# Mutating a minibinder against a ketosteroid isomerase-related protein

The target is a ketosteroid isomerase-related protein from the Terrabacteria group.

Target sequence: MTKNQEFFQKVNEAFASGDVDFLMENLAEDIQWEMVGNQKIQGKESVMEMLEPMRGVTLKDYVTNNIITHGNVAVIEGKMTVPDDGKDKTYAFCDIYKLHKFKNGKIKELTAFLIEVDEA

Starting binder sequence: SRQLAFAKKALTGESSRPALEYLVFFMAGYPDSYAEIFAKENREESIRDLEEVIELAERSKNLTEEEREKLIRGYRRILAELRQ

Structure prediction before any mutation:
């Protein structure tokens, strides 16, 4: 397993467990986080603000299908189900990461696709 | 707790729109997780903070009606669990 594959395994685990400190430590100062179809967030402070609500929350039914790495680029894709007052909503996610450099890089870009799907 | 301090900030208009949307998403989707966190940190303080954030959410001009309903439902679930 490559160093970047190991890093993105940790990134994925941090999202699943609400380890926002790990995520925040690994953001570039000029990070851009695009939520496709919604809006872009520019800068580490704005991204850290957005991440605070998830602190300490362990996602239930968070299923990772693939973690793909090539150079300074990575993709984490899977599905998650969020309980909603007796009704579950399932989302497919596909998050594309770019590090600011290949080795020991910080996350400079994140392009996130989150699509509600009809899966029981 | 940090999450409740953040909620007060977001509900009074001091946070970005994406941050508010994430707040609603997590509080509405994972109330049992927050109840566990708050009970472990400081149950009594969290109860007082939750009563305050519910009042703020009822009056907040930053929420759509759907967001308000979801958020208050989540907070009331958390509060009920902490009071047991």
């Amino acid at each position: 397993m490559t160093k970047n594959q190991e890093f993105f395994q940790k990134v994925n685990e941090a999202f699943a467990s609400g380890d926002v400190d790990f995520l925040m430590e690994n953001l570039a100062e000029d990070i851009q986080w695009e939520m496709v179809g919604n809006q872009k967030i520019q800068g580490k402070e704005s991204v850290m603000e957005m991440l605070e609500p998830m602190r300490g929350v362990t996602l239930k039914d968070y299923v990772t299908n693939n973690i793909i790495t090539h150079g300074n680029v990575a993709v984490i894709e899977g599905k998650m189900t969020v309980p909603d007052d007796g009704k579950d909503k399932t989302y497919a996610f596909c998050d594309i990461y770019k590090l600011h450099k290949f080795k020991n890089g910080k996350i400079k870009e994140l392009t996130a696709f989150l699509i509600e799907v009809d899966e029981a | 707790s940090r999450q409740l301090a953040f909620a007060k900030k977001a509900l009074t208009g001091e946070s970005s729109r994406p941050a508010l949307e994430y707040l609603v998403f997590f509080m509405a989707g994972y109330p049992d997780s927050y109840a566990e966190i708050f009970a472990k940190e400081n149950r009594e303080e969290s109860i007082r903070d939750l009563e305050e954030v519910i009042e703020l959410a009822e009056r907040s001009k930053n929420l759509t009606e759907e967001e308000r309903e979801k958020l208050i439902r989540g907070y009331r679930r958390i509060l009920a669990e902490l009071r047991q």

All structures and binding outcomes here are computed by a model that rates the interface, and none is measured.

## F26->E

In helix 2, binder F26 rests against target M54 and V57. Can glutamate take its place?

The mutant is far less likely to bind, by the model, which finds no reliable placement for it. Putting a charge against two nonpolar side chains is probably costly. The starting sequence remains the working design.

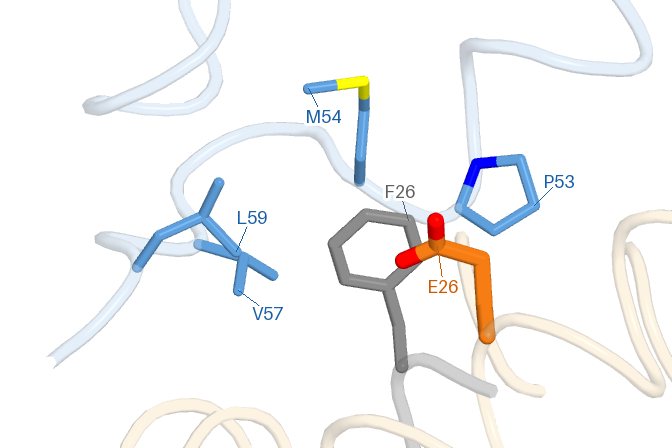
F26->E near target P53, M54, V57 and L59, with the old side chain gray, the new one orange and target residues blue. These views use one predicted model apiece and draw its polar contacts as dashes; the description keeps to bonds found in a majority of the models.

## R17->L

Binder R17, in helix 2, only grazes target Q39. What does leucine do here?

Predicted affinity falls, and R17 stays. Leucine makes equally little contact with Q39. Elsewhere, binder R2 meets target E52, while binder S16 loses its backbone hydrogen bond to target E49. The local contacts do not explain the decline.

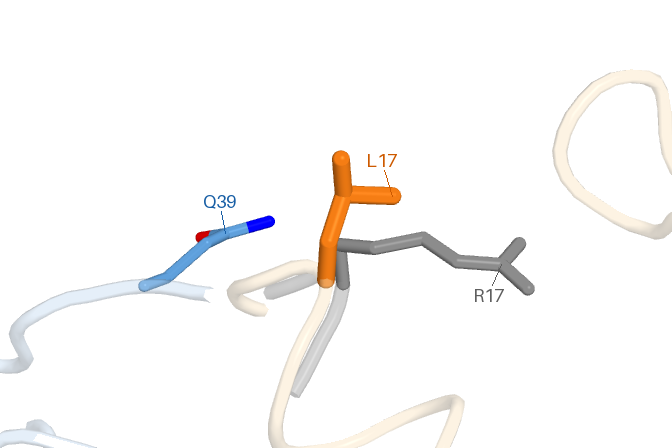
R17->L beside target Q39.

## A28->K

Binder A28, in helix 2, just reaches target P83. How does a long, positive lysine fare?

Predicted binding is essentially unchanged, so the mutation is not kept. Lysine forms a salt bridge with target D84 but also approaches target K89, and the attraction and repulsion may cancel.

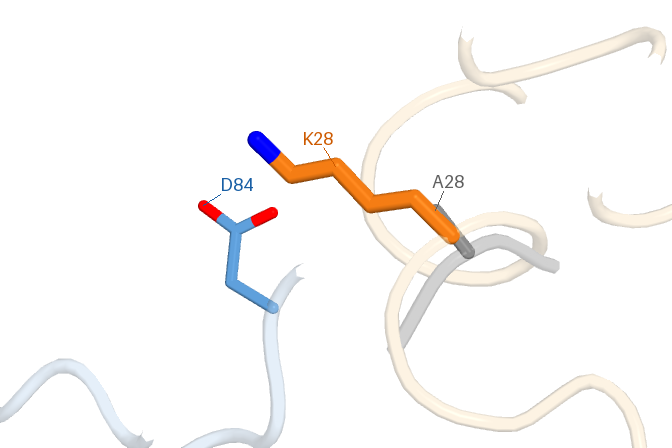
A28->K beside target D84.

## G29->A

At the end of helix 2, binder G29 lightly touches target V82 and P83. Does adding a methyl group matter?

This mutant is predicted to bind more tightly and becomes the working design. Alanine touches the same pair just as lightly, though other contacts shift and binder F26 now reaches target P53. Alanine suits helices better than flexible glycine does, so it may steady this part of the binder.

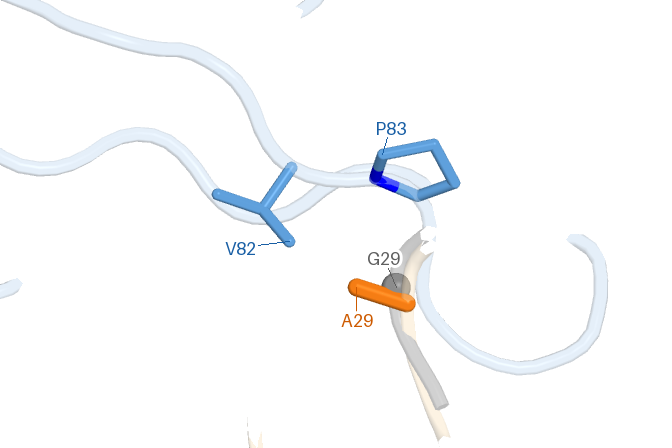
G29->A beside target V82 and P83.

## P18->N

Early in helix 2, binder P18 lies against target M35, Q39 and I41. What happens with asparagine?

The calculation disfavors it, and P18 remains. Asparagine still meets target Q39 and I41 but trades M35 for M50. A polar amide probably suits this largely nonpolar patch less well than proline's rigid ring.

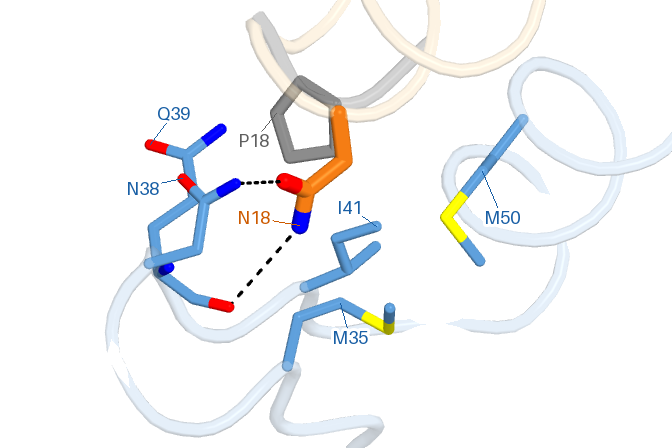
P18->N among target M35, N38, Q39, I41 and M50.

## E21->R

Binder E21, in helix 2, hydrogen-bonds to target N38. What follows from reversing its charge?

Predicted binding is reduced, so the working design keeps E21. Arginine only brushes N38, and binder P18 loses contact with target M35. The missing hydrogen bond is a plausible cause, since glutamate can accept one from an amide whereas arginine is a donor.

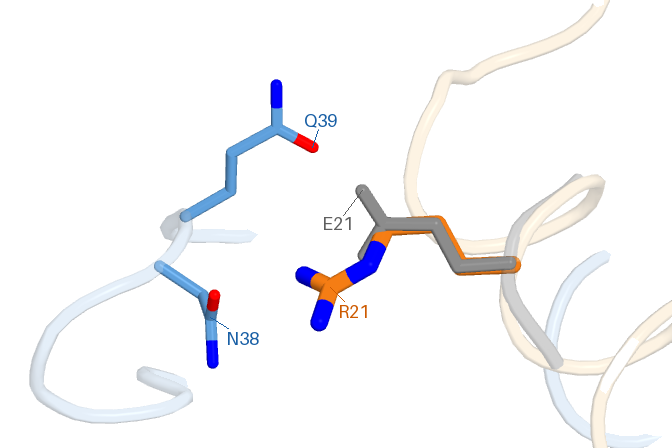
E21->R near target N38 and Q39.

## S33->Q

In helix 3, binder S33 makes marginal contact with target V57. Does the longer glutamine make a difference?

Predicted affinity rises, and Q33 joins the working design. It settles against V57 and hydrogen-bonds to the backbone of target T58, while binder F26 also picks up contact with V57. The extra length likely lets one side chain supply both packing and a polar bond.

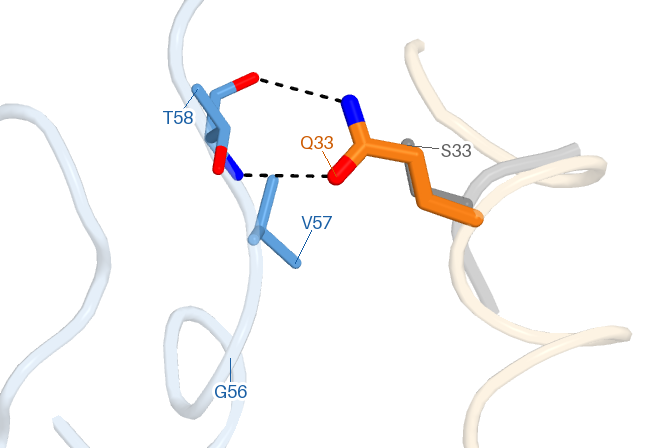
S33->Q beside target G56, V57 and T58.

## R2->E, Y22->A, L23->K and R73->K

Binder R2, in helix 1, forms a salt bridge with target E52 and lies against target R55. In helix 2, binder Y22 and L23 touch target M50 and P53, respectively. Binder R73, in helix 5, pairs with target D85. What if all four change?

The mutant is predicted to bind more weakly and is set aside. Binder E2 now faces the like charge of target E52, and binder K9 loses its salt bridge to target E49. Binder A22 touches target M50 and P53, while binder K23 and K73 retain the old partners. Repulsion may contribute, but no single mutation can be blamed.

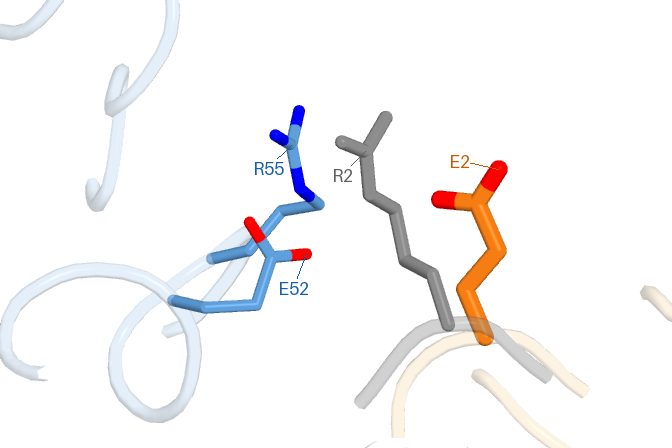
R2->E near target E52 and R55.

## S15->L

Binder S15 sits in a loop, skimming target E49. How does leucine compare?

The model finds the mutant about as likely to bind, and it is not adopted. Leucine presses against E49, but the salt bridge from binder K9 to that residue disappears. Gains and losses, here and elsewhere, may balance.

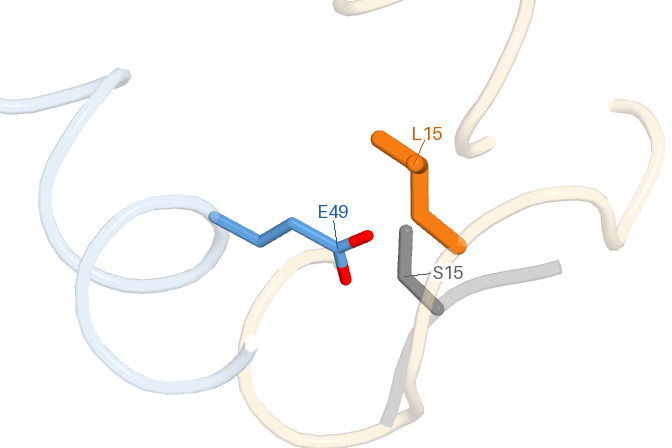
S15->L beside target E49.

## F26->R

Binder F26 now covers target P53, M54 and V57. Can arginine fill this helix 2 position?

Predicted affinity falls sharply, and F26 stays. Of the three partners, arginine keeps only M54. Together with the glutamate result, this suggests that the nonpolar patch tolerates neither charge.

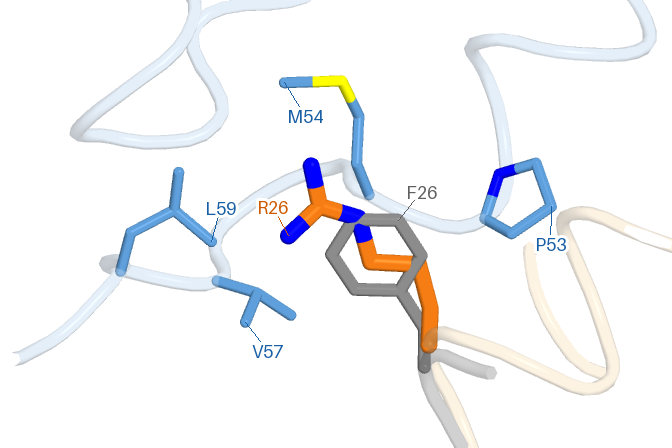
F26->R near target P53, M54, V57 and L59.

## Y22->N

Binder Y22 leans on target M50 from helix 2. Is its aromatic ring needed?

Apparently not: predicted binding stays about level, and the working design is left as it is. Asparagine still touches M50 and adds a hydrogen bond to its backbone, which may make up for the smaller surface.

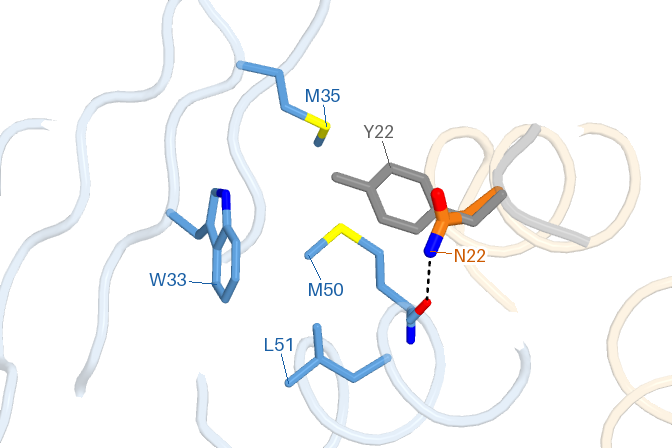
Y22->N near target W33, M35, M50 and L51.

## F26->M

What if methionine, also nonpolar, replaces binder F26 against target P53, M54 and V57?

The mutation is disfavored by the calculation, though less severely than the charged ones, and is dropped. Methionine keeps all three partners, while binder K70 loses a salt bridge to target D84. A flat, rigid ring may fit the patch better than a flexible chain.

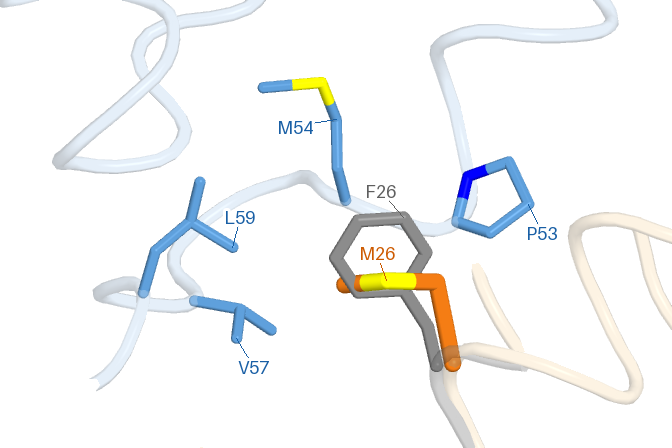
F26->M near target P53, M54, V57 and L59.

## F6->K

In helix 1, binder F6 lies across target M48, E49 and E52. Does lysine suit these mostly acidic neighbors?

Predicted affinity hardly moves, so F6 is retained. Lysine touches only E52, without forming a salt bridge, and binder K9 loses its bridge to target E49. The ring's contacts seem to count for little here.

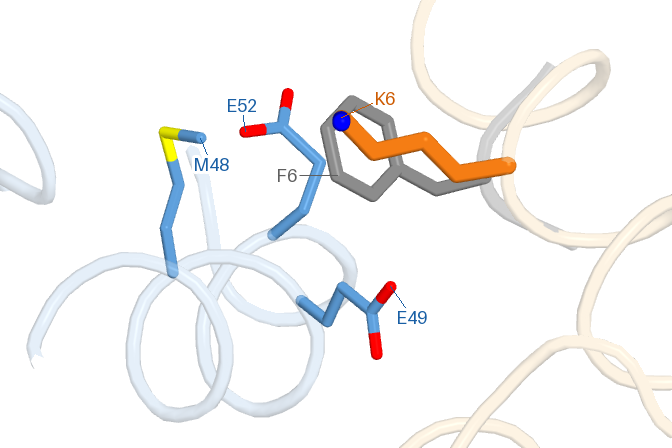
F6->K near target M48, E49 and E52.

## K9->R, T12->R, S15->L and Y22->N

In helix 1, binder K9 forms a salt bridge with target E49, while binder T12 has no lasting target contact. Binder S15, in the loop, grazes E49, and binder Y22, in helix 2, touches target M50. How do the four mutations act together?

Predicted binding is improved, and all four enter the working design. Neither new arginine holds a steady contact with the target. Binder L15 rests on target E49, and binder N22 hydrogen-bonds to the backbone of target M50 and touches target P53. Since S15->L and Y22->N each make little difference alone, the gain may come from their pairing or from an indirect effect of the arginines. The contacts do not settle it.

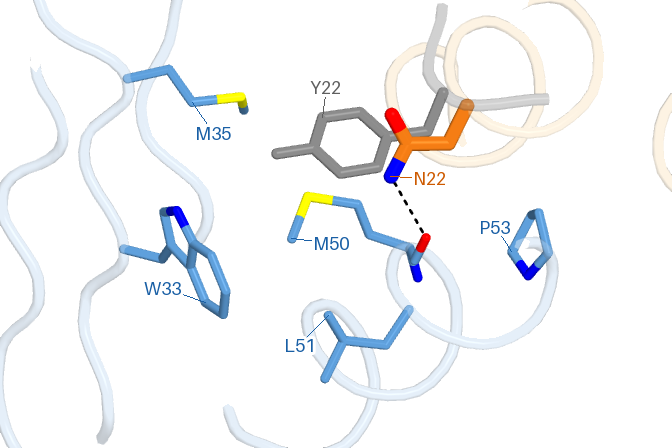
Y22->N near target W33, M35, M50, L51 and P53.

## Y30->V

From the loop after helix 2, binder Y30 spans target V57, L59 and P83. What does valine do in its place?

By the model, this mutant is less likely to bind, and Y30 stays. Valine reaches only V57, so it is probably too short to cover this surface. A new contact between binder F25 and target Y91 does not compensate.

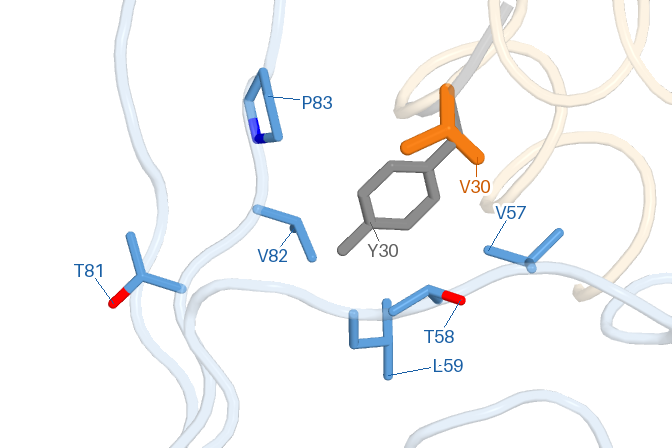
Y30->V among target V57, T58, L59, T81, V82 and P83.

## F26->E in the updated working design

Binder F26 still sits on target P53, M54 and V57. How does glutamate fare now that nearby binder residues have changed?

Predicted binding is again greatly reduced, and the mutation is rejected. Glutamate touches P53 and M54 but loses V57. Binder P18 and N22 also slip off target M50 and P53, respectively. The likely cost of placing a charge on this patch persists.

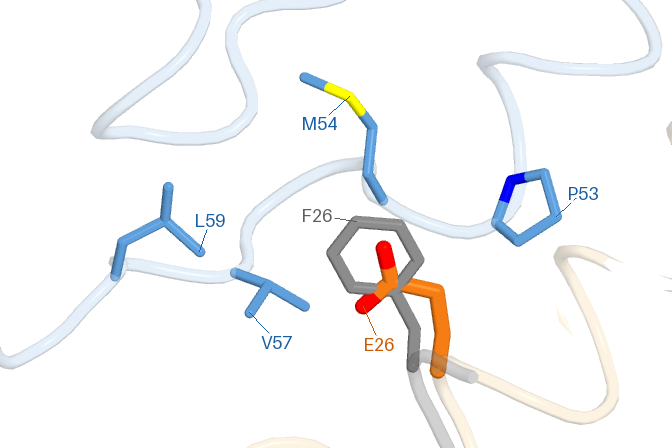
F26->E near target P53, M54, V57 and L59.

## The resulting design

The best design overall carries K9->R, T12->R, S15->L, Y22->N, G29->A and S33->Q. It is predicted to bind far more tightly than the start, and its interface is modelled with confidence.

Final binder sequence: SRQLAFAKRALRGELSRPALENLVFFMAAYPDQYAEIFAKENREESIRDLEEVIELAERSKNLTEEEREKLIRGYRRILAELRQ

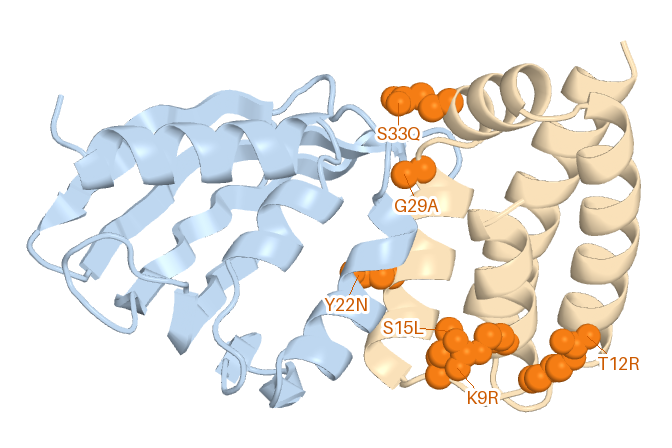
The whole final complex, with the target pale blue, the binder pale orange and the side chains that differ from the start as orange spheres.

## What this target wants from a binder

Above all, the predictions favor large aromatic side chains over the target's nonpolar surface: binder F26 on target P53, M54 and V57, and binder Y30 on target V57, L59 and P83. Nearby on the binder, they prefer alanine to glycine at 29, and a glutamine at 33 that can reach the backbone of target T58. They also favor keeping binder P18 against target I41 and its neighbors, and binder E21 as a hydrogen-bond partner for target N38 or Q39.

Binder positions 6, 15, 22 and 28 tolerate the single mutations tried, and R9, R12, L15 and N22 are favored as a group. The calculation argues most strongly against either charge at binder position 26. It also disfavors methionine there, valine at 30, asparagine at 18, arginine at 21 and leucine at 17.